Client: The target is the addiction module antidote protein HigA from Capnocytophaga, possibly just one domain of it: MARKKLTPFIATTPGEVLKDELIERGLTVTELSSFMGIAPSYIDDIINAKNSIDASIALSLEKALEIPAIFWLNLQSQYDLDSRNIKQKQSIEERDLVLCE

The starting antibody Fv is: VH: QVQLVQSGAEVKKPGSSVKVSCKASGGSFSGNLVSWVRQAPGQGLEWMGGILLTLDKTNYAQKFQGRVTITADESTSTAYMELSSLRSEDTAVYYCARLLGDDDSDYYSSNFGYFIWGQGTTVTVSS VL: QSALTQPASVSASPGQSITISCTGTSSDVGTLNGVSWYQQHPGKAPKLLIFDVSNRPSGVSHRFSGSKSGNTASLTISGLQAEDEADYYCSSLLSGARMVFGTGTKVTVL

Co-folded model of the target and the binder:
Amino acid sequence: MARKKLTPFIATTPGEVLKDELIERGLTVTELSSFMGIAPSYIDDIINAKNSIDASIALSLEKALEIPAIFWLNLQSQYDLDSRNIKQKQSIEERDLVLCE
Amino acid sequence: QVQLVQSGAEVKKPGSSVKVSCKASGGSFSGNLVSWVRQAPGQGLEWMGGILLTLDKTNYAQKFQGRVTITADESTSTAYMELSSLRSEDTAVYYCARLLGDDDSDYYSSNFGYFIWGQGTTVTVSS
Amino acid sequence: QSALTQPASVSASPGQSITISCTGTSSDVGTLNGVSWYQQHPGKAPKLLIFDVSNRPSGVSHRFSGSKSGNTASLTISGLQAEDEADYYCSSLLSGARMVFGTGTKVTVL
């Protein structure tokens, strides 16, 4: 994957993918959290990109949704990478604007 | 207005099986998680197992593993619990309970929701 | 065995307050996820009083309140009335949507 020239303007969050999957299945946050044995607020925070998906959550999602844990972990890793690159690009652009003006 | 209506009382012989039904009626379909709980005379509440319909996932309490089968028919909004190899100790009231969320318009939830319960089905096992 | 421990019985006079404890002592129940409280009169199905630790469903008296601290959840009944004489059960949710129930508490109104 080309890095700097292909950095997206908006990073796709793992939470957006999770939310879409729940909608597709007709599965509520309450039902998922009950099956995973975690607080609904924790799932809400993942959906809102306030929490990341770690290995424990990814394994629980695999058990619940039958989507491999590595899918969630790769999605989280790609989001983290894209977010870092977007912030670095924005910081460089803001610095360049101040220096010109 | 969703109500859970269970099948009627049953008297069974040791060694036989019983299948209890639990139908959701009186409103829009809701509650994709169905749990089965029993209570022997003078005893507490005991979880037997449950099914999450949306994911077709079933879990059983270890005590009942191998004797209980929980299924559902989405077209009739009916869940079933079948208990085989009945013993006198299986004499109890059997309840179904369905999980409802308390947020019906917002995808974000801060709580686990609550269960609504059927009226109970008395199963008596005697020779 | 995964179980929630409750006192076997609690009694008090009308108008007093009581608190029923619900303790998860094993590692799998100690988080007390989604703690609910049920009231059960003889011959009746359990009635939900409190869900997710402290939430009171519509139609349940404000005299019932719930809380949690550490591995212990509590149901408090204030202004005790004769109709509060019943059995009370807590429950919690474990992974796999498994339910665990408390041992039950008989409340006697003196």
């Amino acid at each position: 994957m080309a890095r700097k020239k292909l950095t997206p303007f908006i990073a796709t969050t793992p939470g957006e993918v999770l939310k879409d999957e729940l909608i597709e299945r007709g599965l509520t946050v309450t039902e998922l959290s009950s099956f995973m044995g975690i607080a609904p607020s924790y799932i809400d925070d993942i959906i809102n990109a306030k929490n990341s998906i770690d290995a424990s959550i990814a394994l629980s999602l695999e058990k619940a949704l039958e989507i491999p844990a590595i899918f969630w972990l790769n999605l989280q890793s790609q989001y983290d990478l894209d977010s870092r690159n977007i912030k670095q690009k924005q910081s460089i652009e803001e610095r360049d604007l101040v220096l010109c003006e | 207005q969703v109500q859970l209506v269970q099948s009627g009382a049953e008297v069974k012989k040791p060694g036989s099986s019983v299948k209890v039904s639990c139908k959701a009626s009186g409103g829009s379909f809701s509650g994709n998680l169905v749990s089965w709980v029993r209570q022997a005379p003078g005893q507490g509440l005991e979880w037997m197992g449950g099914i999450l319909l949306t994911l077709d996932k079933t879990n059983y309490a270890q005590k009942f593993q191998g004797r209980v089968t929980i299924t559902a028919d989405e077209s009739t909004s009916t869940a079933y619990m079948e208990l085989s190899s009945l013993r006198s100790e299986d004499t109890a009231v059997y309840y179904c309970a369905r999980l409802l969320g308390d947020d019906d318009s917002d995808y974000y939830s801060s709580n686990f929701g609550y269960f609504i319960w059927g009226q109970g089905t008395t199963v008596t096992v005697s020779s | 065995q995964s179980a929630l421990t409750q006192p076997a019985s609690v009694s008090a006079s009308p108008g007093q307050s009581i608190t029923i404890s619900c303790t998860g002592t094993s590692s799998d129940v100690g988080t007390l996820n989604g703690v609910s409280w049920y009231q059960q009169h003889p011959g009746k199905a359990p009635k939900l009083l409190i869900f997710d630790v402290s939430n009171r469903p519509s139609g349940v008296s404000h005299r019932f309140s719930g809380s949690k601290s550490g591995n212990t959840a509590s149901l408090t009944i204030s202004g005790l009335q004769a109709e509060d004489e019943a059995d009370y059960y807590c429950s919690s949710l474990l992974s796999g949507a498994r339910m665990v129930f408390g041992t039950g508490t008989k409340v006697t109104v003196l």

What is the site like?

Consultant: It centers on target residues R25 to D44, with K63 to E66 alongside. Helices present the acidic E31 and aromatic F35, while loops supply L27 and G37 to A39. H: and L: mark the antibody's heavy and light chains, unprefixed residues are the target's, and numbering runs sequentially along each chain.

Changes in binding come from how a structure prediction model rates each variant's interface, so structures and outcomes alike are computed, not measured. Each step is compared with the parent, the best design so far.

Client: What do L:G96Q and L:A97M do in CDR-L3?

Consultant: Computed binding holds level. Both positions keep their backbone hydrogen bonds, to F35 and S34 respectively, and the glutamine adds packing on F35. Main-chain bonds can survive a change of side chain, which may explain the tolerance. The parent stays.

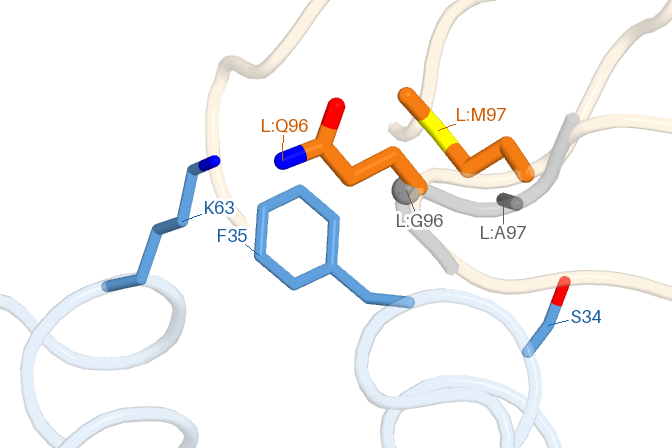
L:G96Q and L:A97M beside S34, F35 and K63, with old side chains gray, new ones orange and target residues blue. Only one of the repeated predictions is pictured each time, with dashes for its possible hydrogen bonds; the text follows the consensus of the predictions, so the two can differ.

Client: And H:Y107D in CDR-H3?

Consultant: The modelled interaction is about as strong as before. The tyrosine rests on L22 and I23, whereas aspartate makes no lasting contact. That hydrophobic packing seems dispensable, but nothing is gained, so the parent stands.

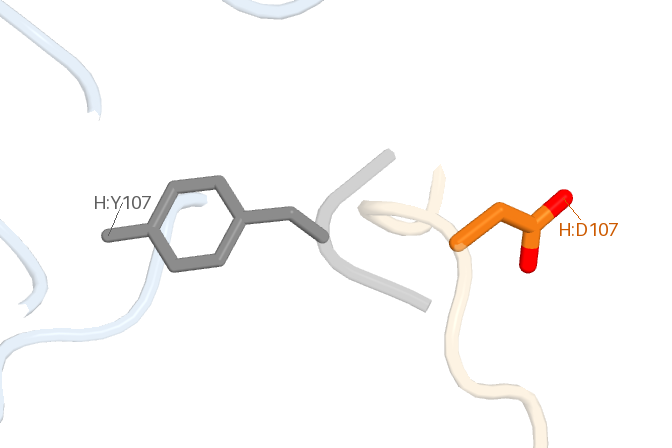
H:Y107D, with the old binder laid onto the new pose and no target residue near enough to draw.

Client: What about H:S109N in the same loop?

Consultant: Computed binding hardly moves. A backbone hydrogen bond to D44 gives way to glancing contact with D44 and nearby residues, suggesting that the bond contributes little. Serine stays.

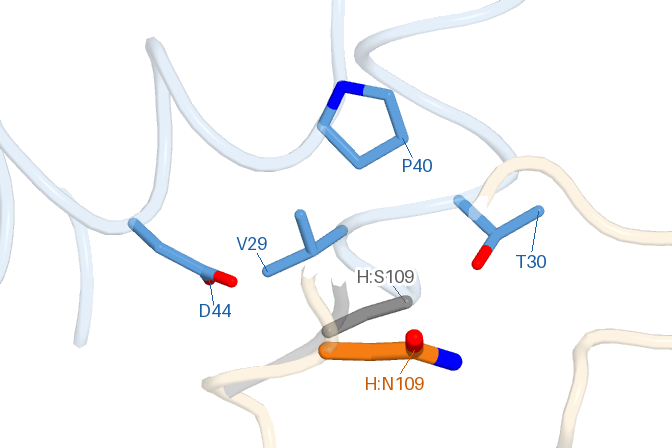
H:S109N near V29, T30, P40 and D44.

Client: Suppose CDR-H3 takes H:Y108S and H:G113F together?

Consultant: The modelled interaction is essentially unchanged. Serine gives up the tyrosine's packing on I47, while phenylalanine reaches T30, S34 and P40. Elsewhere some packing appears, but H:N32 loses its side-chain hold on E31. Gains and losses may cancel, and neither substitution is kept.

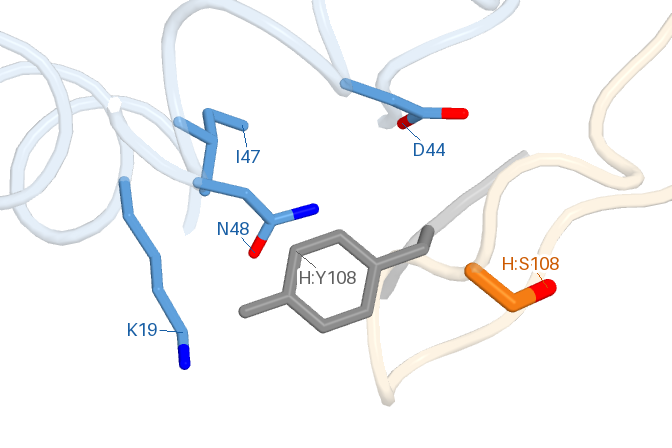
H:Y108S near K19, D44, I47 and N48.

Client: How does L:N33T fare in CDR-L1?

Consultant: Computed binding stays about the same. Threonine trades a hydrogen bond to the G37 backbone for packing on G37 and I38, and L:A97 loses its bond to S34. It looks like an even exchange, so the parent remains.

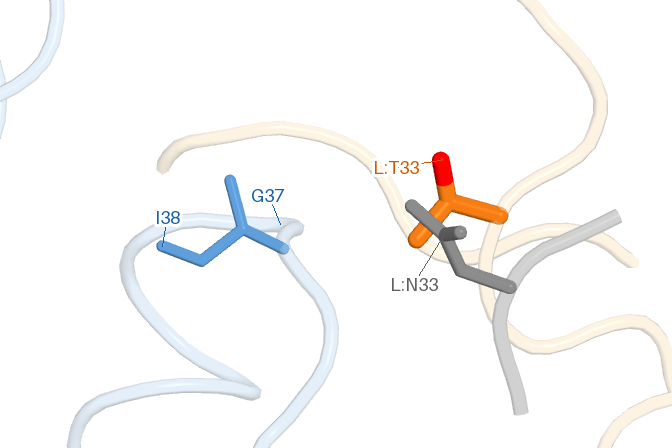
L:N33T beside G37 and I38.

Client: And L:N33T combined with L:L93I in CDR-L3?

Consultant: There is no real change in computed binding. Here threonine both bonds to G37 and packs, and isoleucine settles against S34, which leucine only grazes. Extra contact alone is evidently not enough, and neither is adopted.

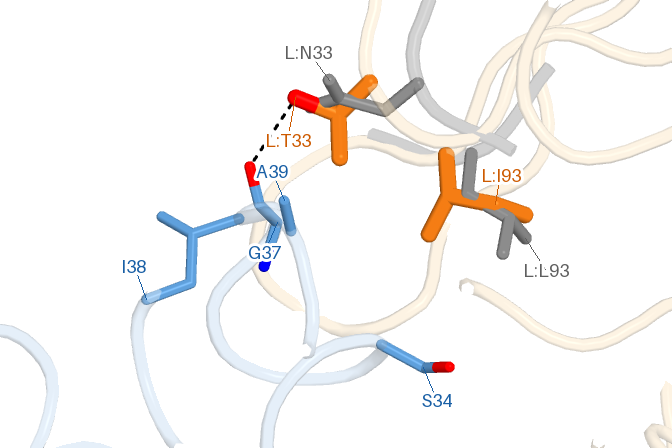
L:N33T and L:L93I near S34, G37, I38 and A39.

Client: What happens with H:F112Y in CDR-H3 plus L:A97M?

Consultant: Computed binding goes up, and both enter the parent. The phenylalanine lies on I38, A39 and P40, yet the tyrosine has no consistent contact. Methionine keeps alanine's bond to S34 and packing on F35, and some packing elsewhere disappears. The contacts don't explain the gain, and neither substitution can take sole credit.

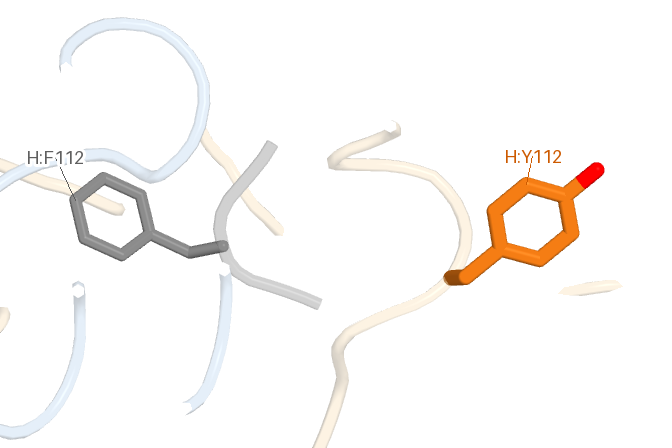
H:F112Y, with the old binder laid onto the new pose and no target residue close enough to show.

Client: What of H:L99G in CDR-H3 with L:G96Q?

Consultant: The modelled interaction gets much weaker, with no reliable pose, and the pair is dropped. In the parent, H:L99 packs on T30 and E31, which glycine has no side chain to do. Since L:G96Q is tolerated in an earlier pairing, the missing leucine is the likelier cause.

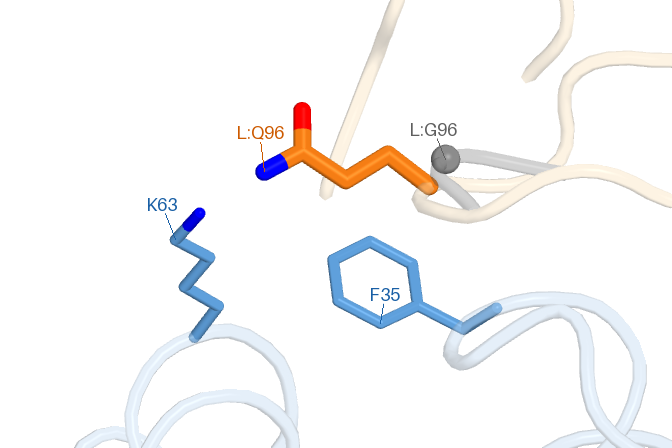
L:G96Q beside F35 and K63.

Client: And H:L52R in CDR-H2 with H:G113D?

Consultant: Computed binding goes down sharply, leaving the pose uncertain, so both are discarded. H:L52 normally packs on L27 and E31, and H:G113 skims T30. Either new charge could be costly to bury, even with the acidic E31 near the arginine.

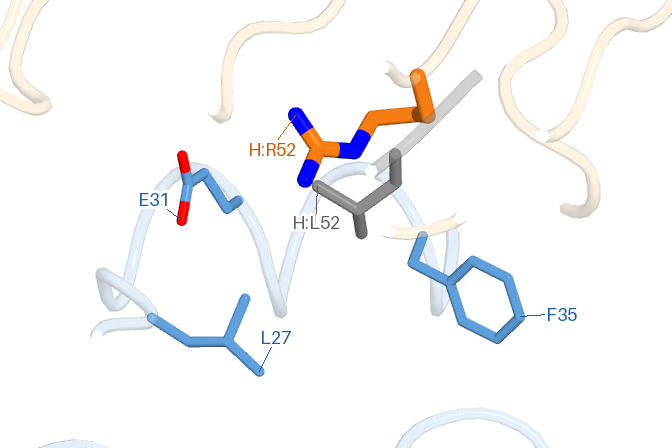
H:L52R near L27, E31 and F35.

Client: How about H:L55I in CDR-H2 with L:M97H?

Consultant: The modelled interaction gets far weaker, and the parent is retained. Isoleucine keeps A64 but packs on F35 in place of L27. Histidine preserves the S34 bond and F35 contact, adding packing on S34. Losing L27 or putting a polar ring beside F35 may hurt, though such modest shifts don't readily explain so large a fall.

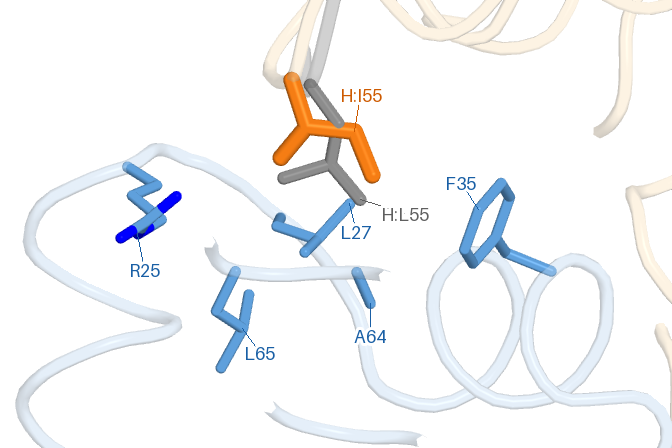
H:L55I among R25, L27, F35, A64 and L65.

Client: What does H:N32L do in CDR-H1?

Consultant: Computed binding is about even with the parent's. The asparagine's backbone bond to E31 is lost, and leucine only brushes that residue. The bond appears expendable here, but with no gain, asparagine stays.

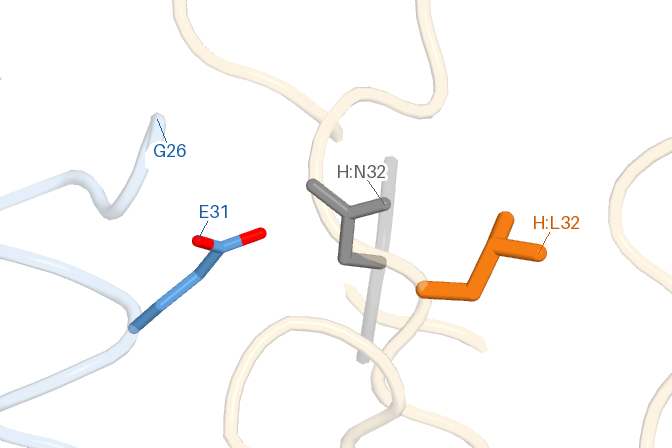
H:N32L beside G26 and E31.

Client: And H:N32K with H:L55W?

Consultant: Computed binding goes down steeply, no dependable pose emerges, and neither is kept. In the parent, H:N32 bonds to E31 and H:L55 fits against L27 and A64. Tryptophan may be too bulky for that spot, but the lysine could also be responsible.

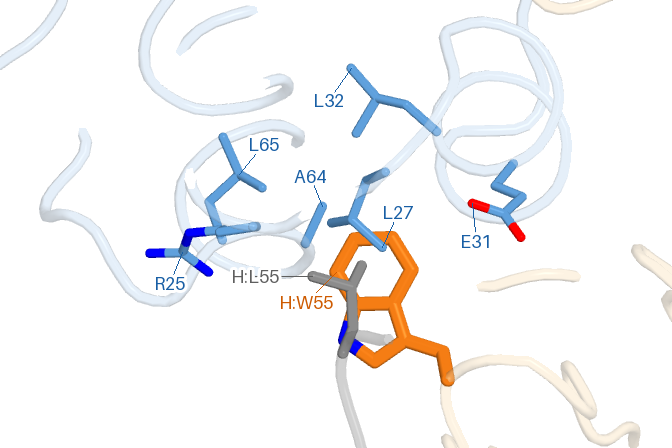
H:L55W near target residues R25, L27, E31, L32, A64 and L65.

Client: What follows from H:K57S in CDR-H2 and L:D52R in CDR-L2?

Consultant: The modelled interaction gets weaker, so the parent stands. Lysine lays its hydrocarbon stem on F35, bonds to the K63 backbone and forms a salt bridge with E66; serine only grazes F35. The arginine loses the aspartate's faint contact with A39 and P40, and the pose shifts. Losing the lysine is a plausible cause, though it is not isolated.

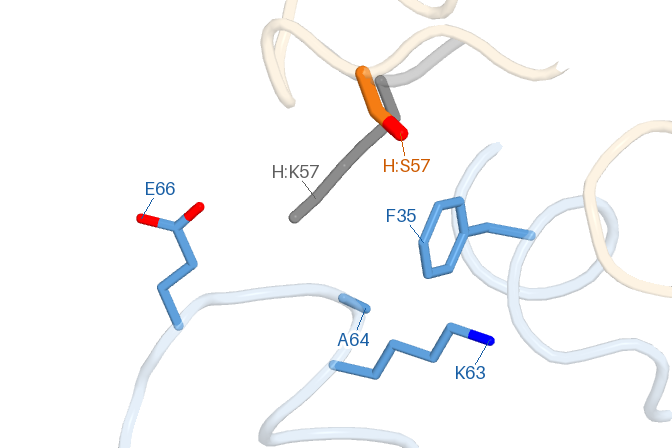
H:K57S near F35, K63, A64 and E66.

Client: What about H:L99R alone?

Consultant: Computed binding goes down a long way, with no trustworthy pose, and leucine stays. Arginine might seem a partner for E31, but it replaces compact packing on T30 and E31 with a long, charged side chain. Together with the glycine variant, this suggests a need for a medium-sized nonpolar residue.

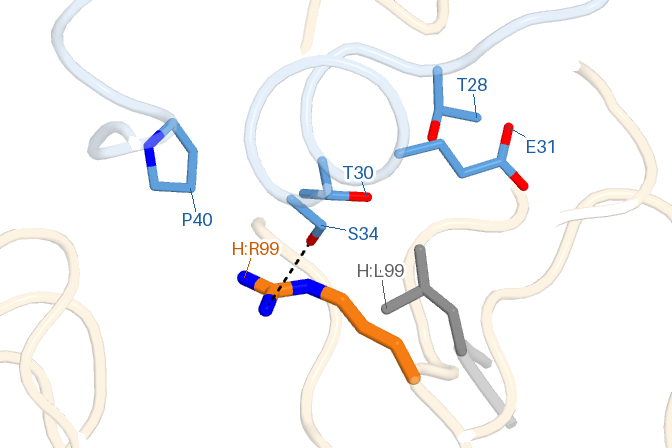
H:L99R near T28, T30, E31, S34 and P40.

Client: And H:F29Y in CDR-H1?

Consultant: The modelled interaction gets stronger, and the tyrosine joins the parent. Neither ring touches the target consistently, although H:Y107 regains packing on I23. The added hydroxyl may act indirectly through loop shape; the contacts offer no clear explanation.

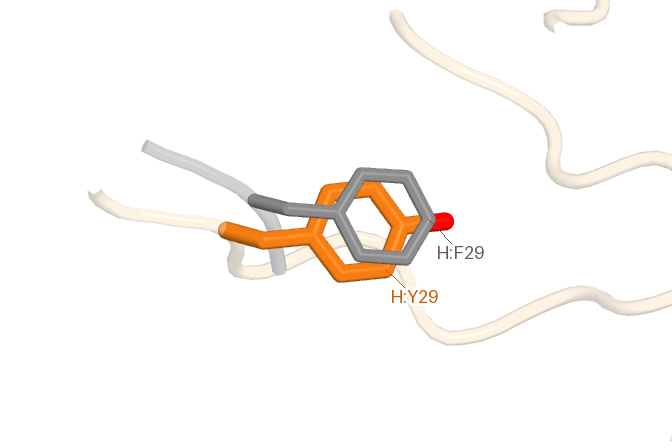
H:F29Y, with no target residue within drawing range.

Client: How do H:Y108S and L:M97R fare together?

Consultant: Computed binding goes down heavily, the pose becomes unreliable, and both are set aside. H:Y108 makes only light contacts around D44 and I47, and serine is tolerated there in an earlier pairing. Suspicion therefore falls on the arginine, which replaces methionine's nonpolar packing on F35 with a charge close to K63.

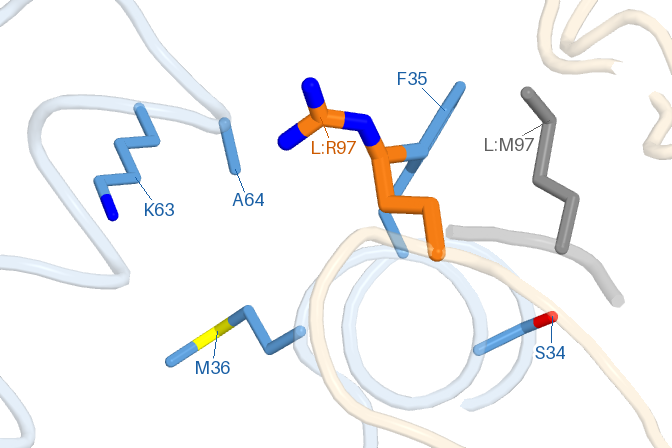
L:M97R near S34, F35, M36, K63 and A64.

Client: What about H:S30P in CDR-H1 with L:G96Q?

Consultant: Computed binding goes up, and both are carried forward. Neither serine nor proline holds a target contact, but the neighboring H:Y29 now packs on T28 and hydrogen-bonds to E31. L:Q96 forms backbone bonds with S34 as well as F35, and H:S110 meets S41, while H:L99 lets go of E31. Proline may stiffen its loop and position the tyrosine, but the two substitutions' effects cannot be separated.

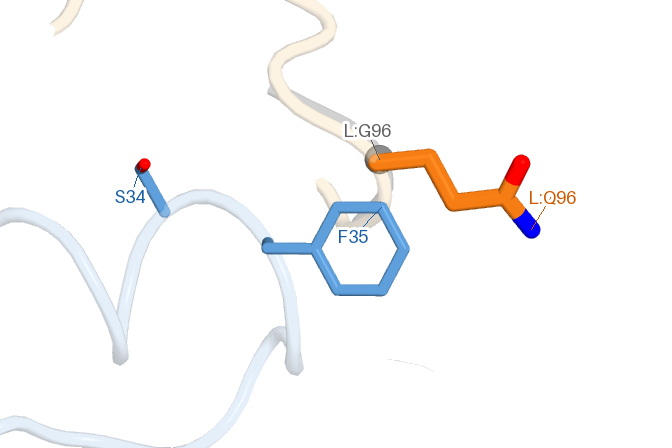
L:G96Q beside S34 and F35.

Client: Which design is best overall?

Consultant: The one carrying H:F29Y, H:S30P, H:F112Y, L:G96Q and L:A97M. Its computed binding is far stronger than the starting design's, and its interface is confidently predicted.

Its sequence is: VH: QVQLVQSGAEVKKPGSSVKVSCKASGGSYPGNLVSWVRQAPGQGLEWMGGILLTLDKTNYAQKFQGRVTITADESTSTAYMELSSLRSEDTAVYYCARLLGDDDSDYYSSNYGYFIWGQGTTVTVSS VL: QSALTQPASVSASPGQSITISCTGTSSDVGTLNGVSWYQQHPGKAPKLLIFDVSNRPSGVSHRFSGSKSGNTASLTISGLQAEDEADYYCSSLLSQMRMVFGTGTKVTVL

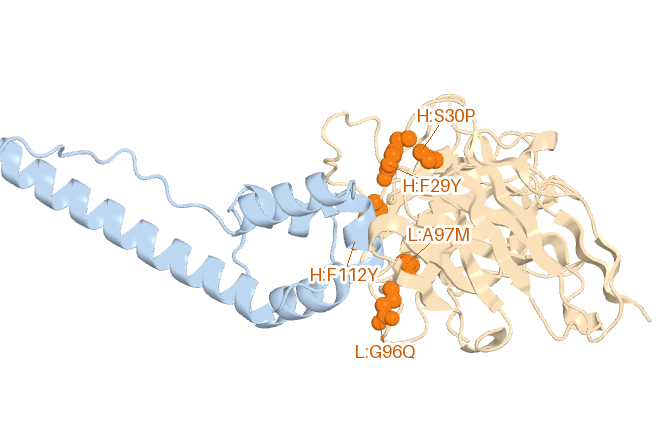
The whole final complex, with the target pale blue, the binder pale orange and side chains that differ from the start as orange spheres.

Client: So what does this target want from a binder?

Consultant: The predictions favor moderately sized nonpolar side chains over L27, T30 and E31, supplied by leucines at H:52, H:55 and H:99. The evidence is most direct for H:L99. They also favor a long, positive side chain at H:57, crossing F35 toward K63 and E66. CDR-L3 pairs its backbone with S34 and F35, with glutamine at L:96 and an uncharged, nonpolar residue such as methionine at L:97.

Around that core, the best model has H:Y29, next to H:P30, hydrogen-bonding to E31, and H:Y112 packing on A39 and P40. H:32, H:107, H:109 and L:33 each tolerate a substitution without improving.

The predictions argue against arginine at H:99. Less certainly, since these changes come in pairs, they disfavor glycine there, charge at H:52 or H:113, isoleucine or tryptophan at H:55, a short side chain at H:57, and histidine or arginine at L:97. Preserving the nonpolar core appears to matter more than offering E31 a positive charge.